Interviewer: The target is a bacterial HTH merR-type domain-containing protein.

Target sequence: MKIGELSQRTRTPTKTIRYYEEIGVLPVPERAPNGYRDYLEDAVDRLAFVREAQATGLTLTEIASILDLRSQGEATCHHVIDLLERHLTAIDRHLKTLRQTRRQLVTLTDRARSLDPAQCRDPNRCQTIAGGLERKTPNDGRHLHTTPGHHH

Starting minibinder: GRSADELLEEIRRRLDEAGRSMSLEEALQVLREAFREFAFHDDDDGDEEADEEFRRLFRESLRLFREFARRLGVSEDEANLLQSQLEQFVFQQ

Predicted starting complex, target first:
Amino acid sequence: MKIGELSQRTRTPTKTIRYYEEIGVLPVPERAPNGYRDYLEDAVDRLAFVREAQATGLTLTEIASILDLRSQGEATCHHVIDLLERHLTAIDRHLKTLRQTRRQLVTLTDRARSLDPAQCRDPNRCQTIAGGLERKTPNDGRHLHTTPGHHH
Amino acid sequence: GRSADELLEEIRRRLDEAGRSMSLEEALQVLREAFREFAFHDDDDGDEEADEEFRRLFRESLRLFREFARRLGVSEDEANLLQSQLEQFVFQQ
């Protein structure tokens, strides 16, 4: 099939398909007698695999190394396991960072909810993140609020 | 839109000027903004020059991103995770 048909069937832009060929994620296709790229049906399955692997957070270079080693057989299992374990470790670090950001947003939200509405008319006291939680407005209520903030 | 050369110069400038005051996640956002501003020509039969300009923008911006990660002392594994987010943004809908 031509690149346009492959693109439509896989919902993958032609520029993406050409980049995947350049970096070895997709094998270079054979040329038809008229000189254009002729993709086989296995290209459809390969692009589906790449899409699934990217969704787990692997880089295109890592995916290319997995695909290259699969053509060679043994020892590939240890390389793939090592990649996945290092990837999980990186994800765990990101989760820790997101939890820290979430705690900061909870603190900001709690302070904003305890502010006197009259203080919101002062732009330096009502909404300043730069003043940073400079002080909580006096209110009797202390609330333990874990309202989800958006993460960064 | 903007050309790859203009965007690469802006990326390089912003990363160089920021030094250690910018996190790697903030650098990723700089790259995402550049790809949003990229002027590419969407020709029906795949313009080879436009595709090459796009690939050049990605290769070079990724090189700048990885150099910046090394200067920040970010591990290769964490840089890979953030690179994968850029790749999903650029190559997936």

Designer: All the structures and changes in binding here are computed, not measured.

Interviewer: The first mutant has tyrosine in place of the binder's Phe54, which rests on the target's Lys15, and methionine in place of Phe91, which lies against the target's Thr16, Tyr19 and Leu60. Does it have better predicted affinity than our template, the starting design?

Designer: No, poorer. Tyr54 keeps its contact, while Met91 touches the target's Thr16 and Tyr20 but loses Tyr19 and Leu60. A flexible chain may fill that site less well than a ring, though either mutation could be responsible.

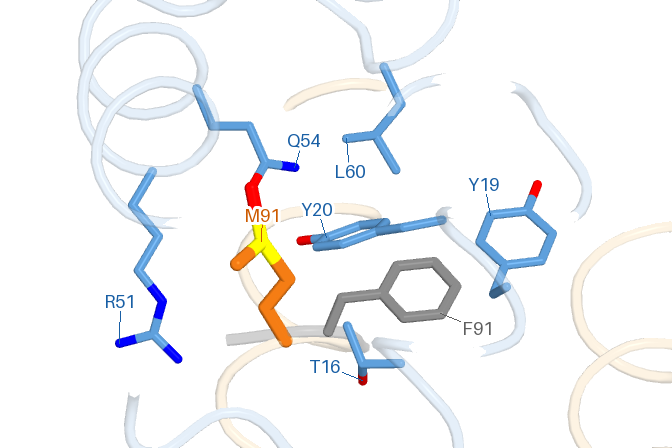
Methionine in place of Phe91 near the target's Thr16, Tyr19, Tyr20 and Leu60, with the old side chain gray, the new one orange and target residues blue. Dashes in these pictures mark polar contacts in a single prediction; a bond that most other predictions lack is treated as absent in the text.

Interviewer: The binder's Glu87 and Gln88 hydrogen-bond to the target's backbone at Leu60 and Gln54, respectively. Does binding survive methionine in place of both?

Designer: No, it is predicted to weaken greatly, and the binder has no reliable placement. Methionine cannot reproduce those hydrogen bonds, so at least one of them probably anchors the helix.

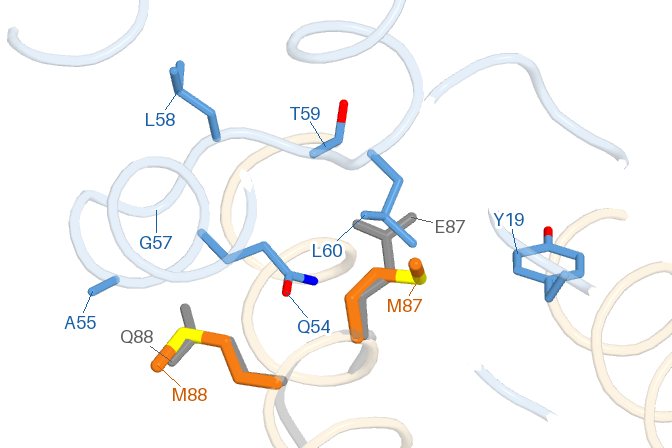
Methionines in place of Glu87 and Gln88, overlaid on the template's pose near the target's Gln54, Thr59 and Leu60.

Interviewer: The binder's Gln92 hydrogen-bonds to the target's Tyr20, Arg51 and Gln54. Can leucine in its place be regarded as beneficial?

Designer: Yes, the prediction improves, and this becomes the template. Leu92 nestles against the target's Arg51, Gln54 and Ala55, while the binder's Gln88 gains a hydrogen bond to the Ala55 backbone. Covering the nonpolar parts of those residues seems worth more than glutamine's bonds, which must compete with water.

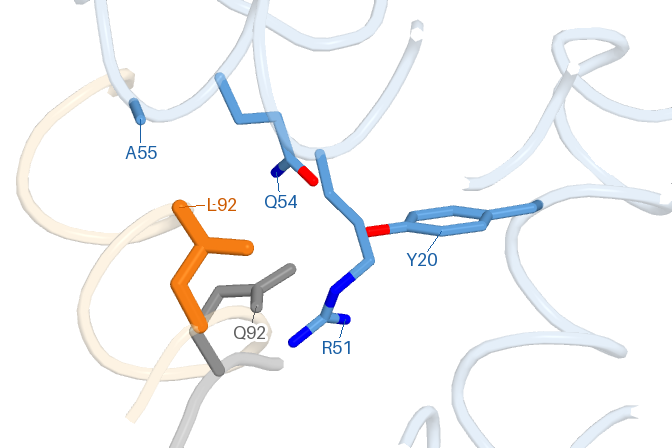
Leucine in place of Gln92, beside the target's Tyr20, Arg51, Gln54 and Ala55.

Interviewer: Take lysine in place of that Leu92, with leucine in place of Glu78, which grazes the target's Ala90 and His94. Would that be a stronger or a weaker candidate?

Designer: Much weaker, by prediction. Leu78 only brushes His94, and Lys92 finds no lasting partner. I suspect the lost packing and a positive charge near the target's Arg51, but the two mutations aren't separated.

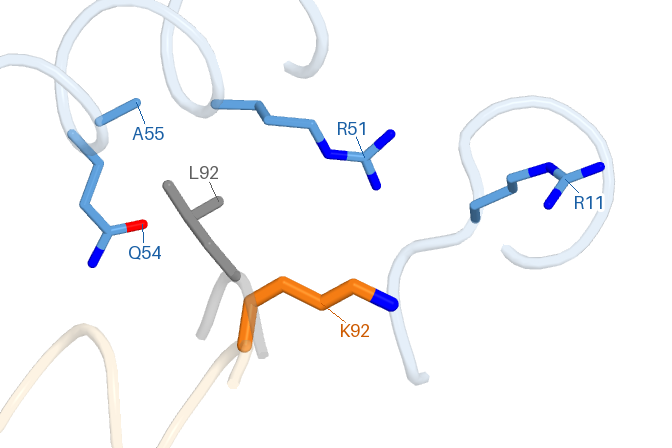
Lysine in place of Leu92, with the target's Arg51, Gln54 and Ala55.

Interviewer: The binder's Glu25 leans on the target's His94 and hydrogen-bonds to it. Does aspartate in its place improve affinity?

Designer: No, predicted affinity is about equal, so the template stays. The shorter Asp25 hardly reaches His94, which suggests that the hydrogen bond contributes little.

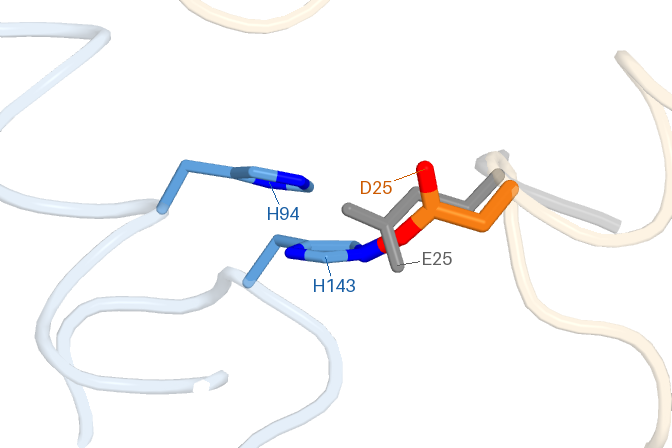
Aspartate in place of Glu25, with the target's His94 and His143.

Interviewer: The binder's Asp51 touches the target's Lys15 and forms a salt bridge with Arg18, while its Leu81 sits on the target's Ala90 and Ile91. Does binding stay intact with leucine in place of Asp51 and serine in place of Leu81?

Designer: No, predicted binding falls sharply, and no dependable complex emerges. One mutation removes an acid from a basic patch, and the other takes away hydrophobic bulk. Either could be enough.

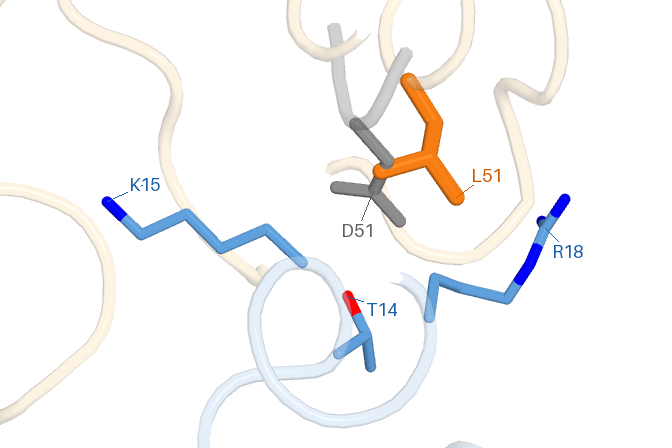
Leucine in place of Asp51, with the target's Thr14, Lys15 and Arg18.

Interviewer: Is glutamate in place of Leu81, alone at that Ala90 and Ile91 patch, beneficial?

Designer: No, it is predicted to be severely detrimental. Glu81 holds no consistent contact, and the binder shifts, separating its Glu25 from the target's His94 and its Arg55 from the target's Tyr19. Burying a charge against a nonpolar patch is probably too costly.

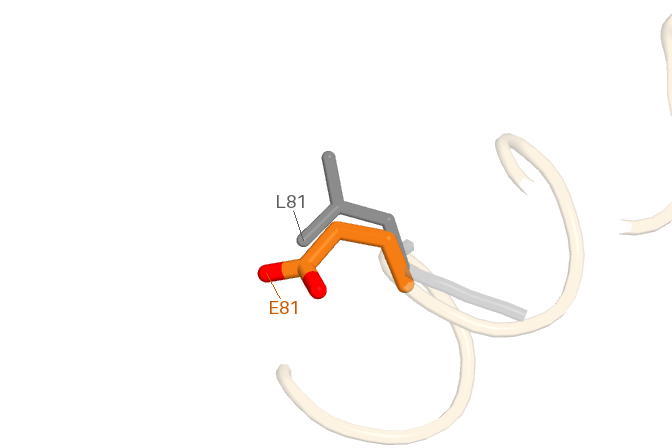
Glutamate in place of Leu81, with the template overlaid on the mutant and no target residue near enough to draw.

Interviewer: The binder's Phe58 lies against the target's Tyr19. Would valine in its place make a stronger or a weaker candidate?

Designer: Stronger, the prediction suggests, so valine joins Leu92 in the template. Val58 still meets Tyr19, and the binder's Asn80 regains a hydrogen bond to the target's Glu62. Perhaps a smaller side chain lets the helices settle more comfortably, though the contacts don't establish that.

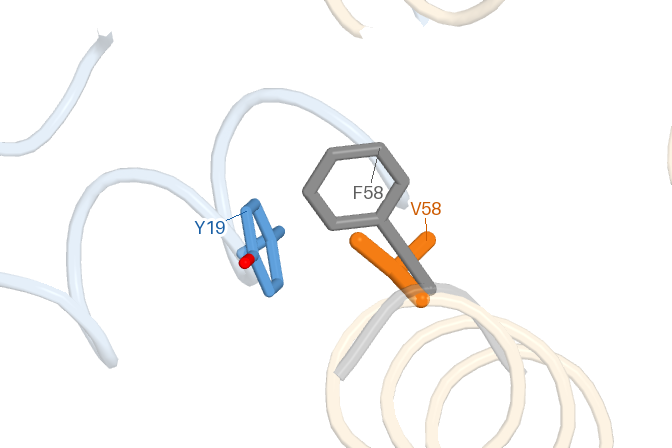
Valine in place of Phe58, next to the target's Tyr19.

Interviewer: The binder's Phe91 now touches the target's Thr16, Tyr19, Tyr20 and Leu60. Does lysine in its place give better affinity?

Designer: No, far poorer predicted affinity, with no trustworthy docking position. That largely hydrophobic pocket presumably suits a broad ring and offers little to compensate for a buried charge. The methionine mutant points the same way.

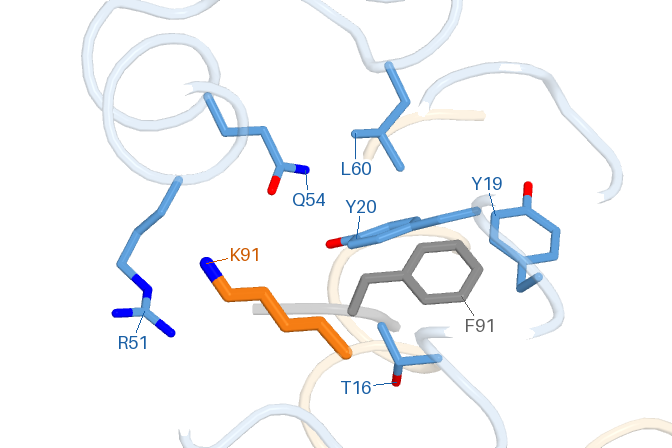
Lysine in place of Phe91, among the target's Thr16, Tyr19, Tyr20 and Leu60.

Interviewer: In this template, Glu25 still hydrogen-bonds to the target's His94. Does binding survive aspartate in its place here?

Designer: Yes, it is predicted to stay intact, without a gain to carry forward. Asp25 again just skims His94. The binder's Asp77 gains a salt bridge with the target's Arg86 while its Asn80 loses the bond to Glu62, changes that may offset each other.

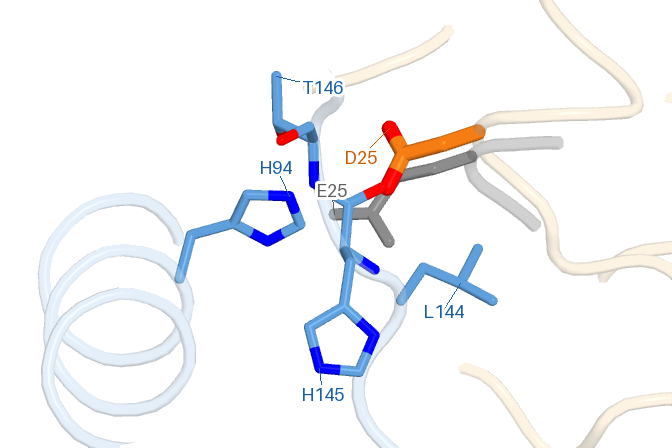
Aspartate in place of Glu25, with the target's His94, Leu144, His145 and Thr146.

Interviewer: Consider glutamate in place of Asp51, the partner of the target's Lys15 and Arg18, plus isoleucine in place of Leu62, which grazes the target's Tyr19. Is that beneficial?

Designer: No, it is inconsequential in the predictions, and the template stands. Glu51 gives up the Arg18 salt bridge but hydrogen-bonds to the target's Thr14 and stays against Lys15. Ile62 remains marginal. The longer acid seems to trade one polar partner for another.

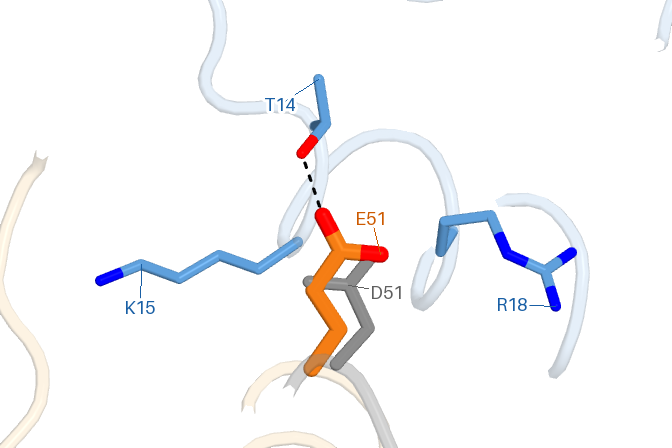
Glutamate in place of Asp51, beside the target's Thr14, Lys15 and Arg18.

Interviewer: Would tyrosine in place of Glu25, opposite the target's His94, make a stronger or a weaker candidate?

Designer: A far weaker one, as modelled. Tyr25 makes no stable contact, and the binder moves, bringing its Phe40 onto the target's Arg18 and pulling its Asp51 off Lys15. Since aspartate is tolerated with hardly any contact, the ring's bulk or the missing charge is a likelier cause than the lost hydrogen bond.

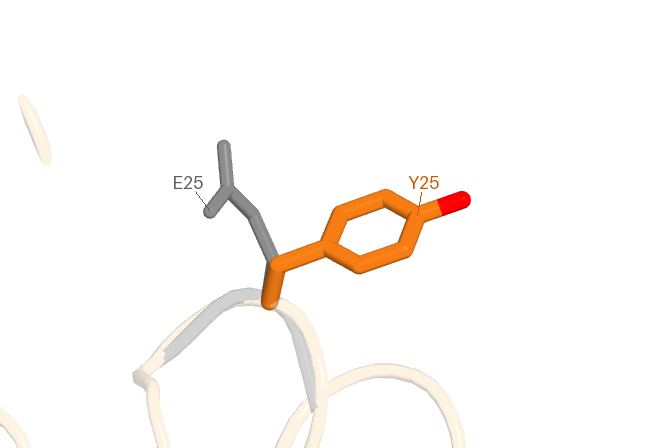
Tyrosine in place of Glu25, with the template superimposed on the mutant and no target residue within drawing range.

Interviewer: The binder's Glu78 now hydrogen-bonds to the target's His94, and Leu92 still covers Arg51, Gln54 and Ala55. Do alanine in place of Glu78 and valine in place of Leu92 improve affinity?

Designer: No, computed affinity is much poorer. Ala78 loses its hold, Val92 only brushes the target's Gln54, and the binder shifts. Valine may be too short to span the patch. However, both mutants that remove Leu92 also remove Glu78, so the blame is uncertain.

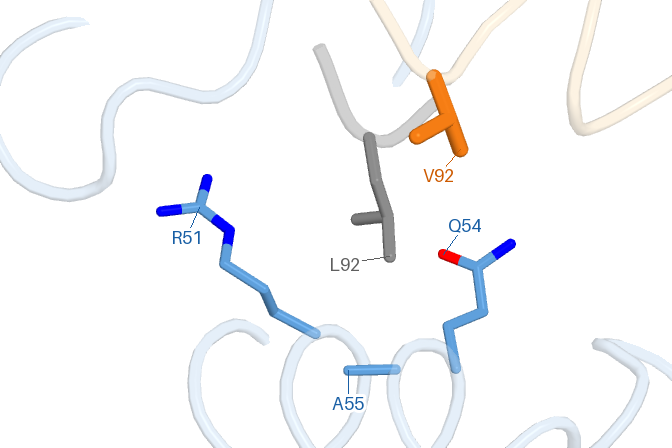
Valine in place of Leu92, near the target's Arg51, Gln54 and Ala55.

Interviewer: The binder's Ser84 fits against the target's Gly57 and Thr59, hydrogen-bonding to the Gly57 backbone. Does binding survive tryptophan in its place?

Designer: No, it weakens drastically in the prediction. Trp84 touches the target's Gly57 and Leu58 and bonds to the Gln54 backbone instead, while the binder's Asn80 loses its bond to Glu62. The helix runs close to the target's loop here, probably too close for such a large ring.

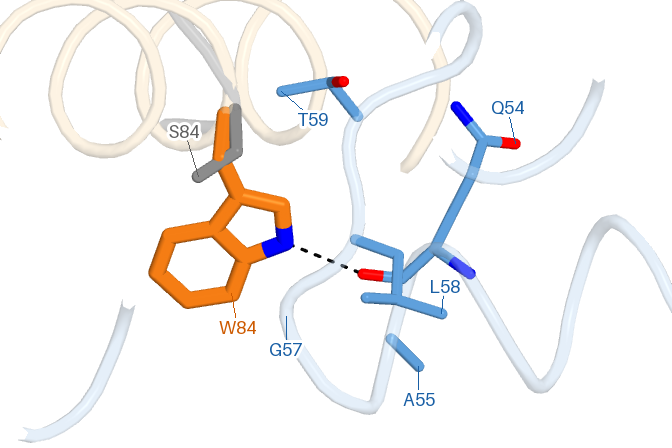
Tryptophan in place of Ser84, by the target's Gln54, Gly57, Leu58 and Thr59.

Interviewer: The binder's Arg55 rests on the target's Tyr19 and pairs with Glu22, but is near the like charge of Arg18. Its Leu81 touches the target's Ala90, Ile91 and His94. Is tyrosine in place of Arg55, with tryptophan in place of Leu81, beneficial?

Designer: No, predicted binding is about the same, so neither is kept. Tyr55 lies along the target's Lys15, Arg18 and Tyr19, hydrogen-bonding to Arg18 and the Lys15 backbone, but the salt bridge is gone. Trp81 keeps leucine's partners, suggesting that this site accepts a larger hydrophobic group, although a gain and a loss could be cancelling.

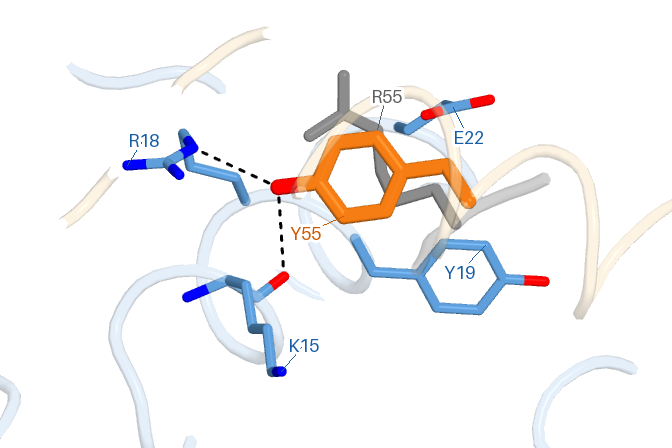
Tyrosine in place of Arg55, with the target's Lys15, Arg18, Tyr19 and Glu22.

Interviewer: Would alanine in place of Val58, against the target's Tyr19, be stronger or weaker?

Designer: Neither; it is predicted to be equivalent, and valine stays. Ala58 still reaches Tyr19, so a small nonpolar group seems sufficient. The binder's Glu78 also lets go of the target's His94 at no evident cost.

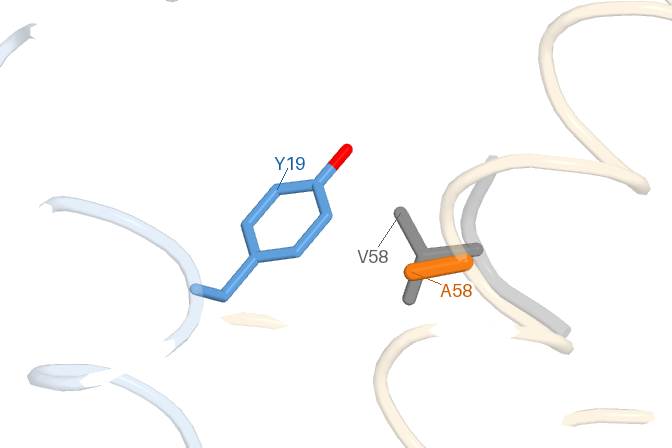
Alanine in place of Val58, beside the target's Tyr19.

Interviewer: Now take isoleucine in place of Arg55, among the target's Arg18, Tyr19 and Glu22, and phenylalanine in place of Leu82, which scarcely meets the target's His94. Is affinity better?

Designer: Yes, predicted affinity is better, and both enter the template. Ile55 packs against Arg18 and Tyr19, while Phe82 stays peripheral. New hydrogen bonds link the binder's Asp51 to the target's Thr14, and its Phe91 backbone to the target's Arg51. Snug packing without charge repulsion may outweigh the lost salt bridge. Removing the charge may not suffice, given the tyrosine mutant, and Phe82 could share the credit.

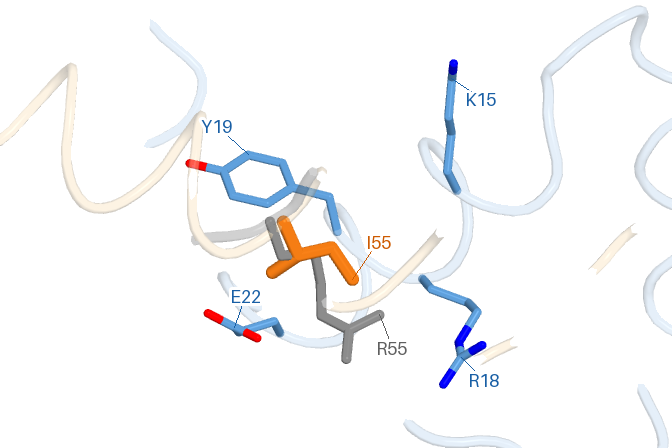
Isoleucine in place of Arg55, with the target's Lys15, Arg18, Tyr19 and Glu22.

Interviewer: Does binding survive intact with leucine in place of that Ile55, against the target's Arg18 and Tyr19?

Designer: No, it is predicted to weaken, so isoleucine stays. Leu55 touches the same residues, but the binder's Asp51 loses its bond to the target's Thr14. As the two side chains are isomers, shape likely matters, with branching near the backbone fitting better.

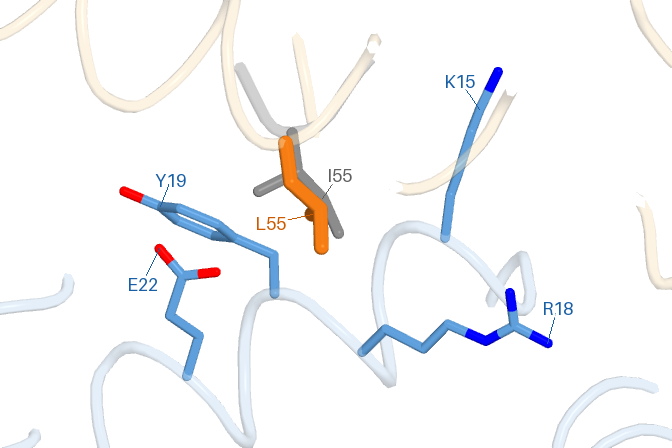
Leucine in place of Ile55, with the target's Lys15, Arg18, Tyr19 and Glu22.

Interviewer: Which design is best overall?

Designer: The one with isoleucine in place of Arg55, valine in place of Phe58, phenylalanine in place of Leu82 and leucine in place of Gln92. It is predicted to bind far better than the start, with a confidently modelled interface.

Final sequence: GRSADELLEEIRRRLDEAGRSMSLEEALQVLREAFREFAFHDDDDGDEEADEEFIRLVRESLRLFREFARRLGVSEDEANLFQSQLEQFVFLQ

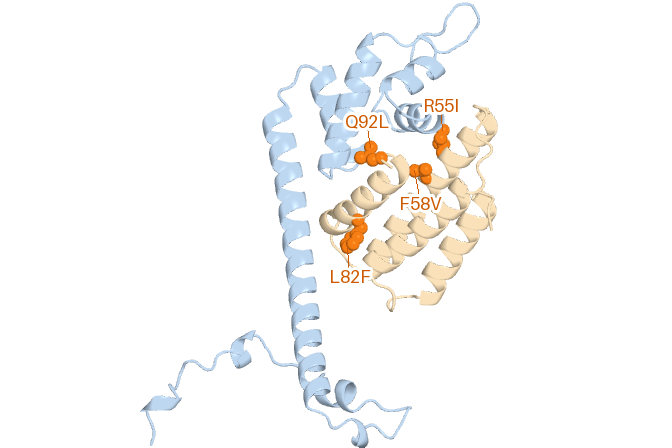
The final complex, with the target pale blue, the binder pale orange and side chains that differ from the start as orange spheres.

Interviewer: What does this target want from a binder?

Designer: The predictions favor an interface carried by the binder's third and fourth helices. On the fourth, they favor Phe91 in the pocket of the target's Thr16, Tyr19, Tyr20 and Leu60, and a hydrophobic residue at 81 against its Ala90 and Ile91. Just past the helix, Leu92 covers the target's Arg51, Gln54 and Ala55. Between the nonpolar anchors, a small Ser84 and the polar Glu87 and Gln88 hydrogen-bond to the target's backbone.

On the third helix, they favor isoleucine over leucine at 55 and a small nonpolar residue at 58, both against the target's Tyr19. An acid at 51 suits the target's Thr14, Lys15 and Arg18, though that position is never changed alone.

They argue against charges replacing Leu81 or Phe91, and against large rings at 25 or 84. Less certainly, because the mutations come in pairs, they also discourage lysine or valine at 92 and stripping the polar groups from 87 and 88.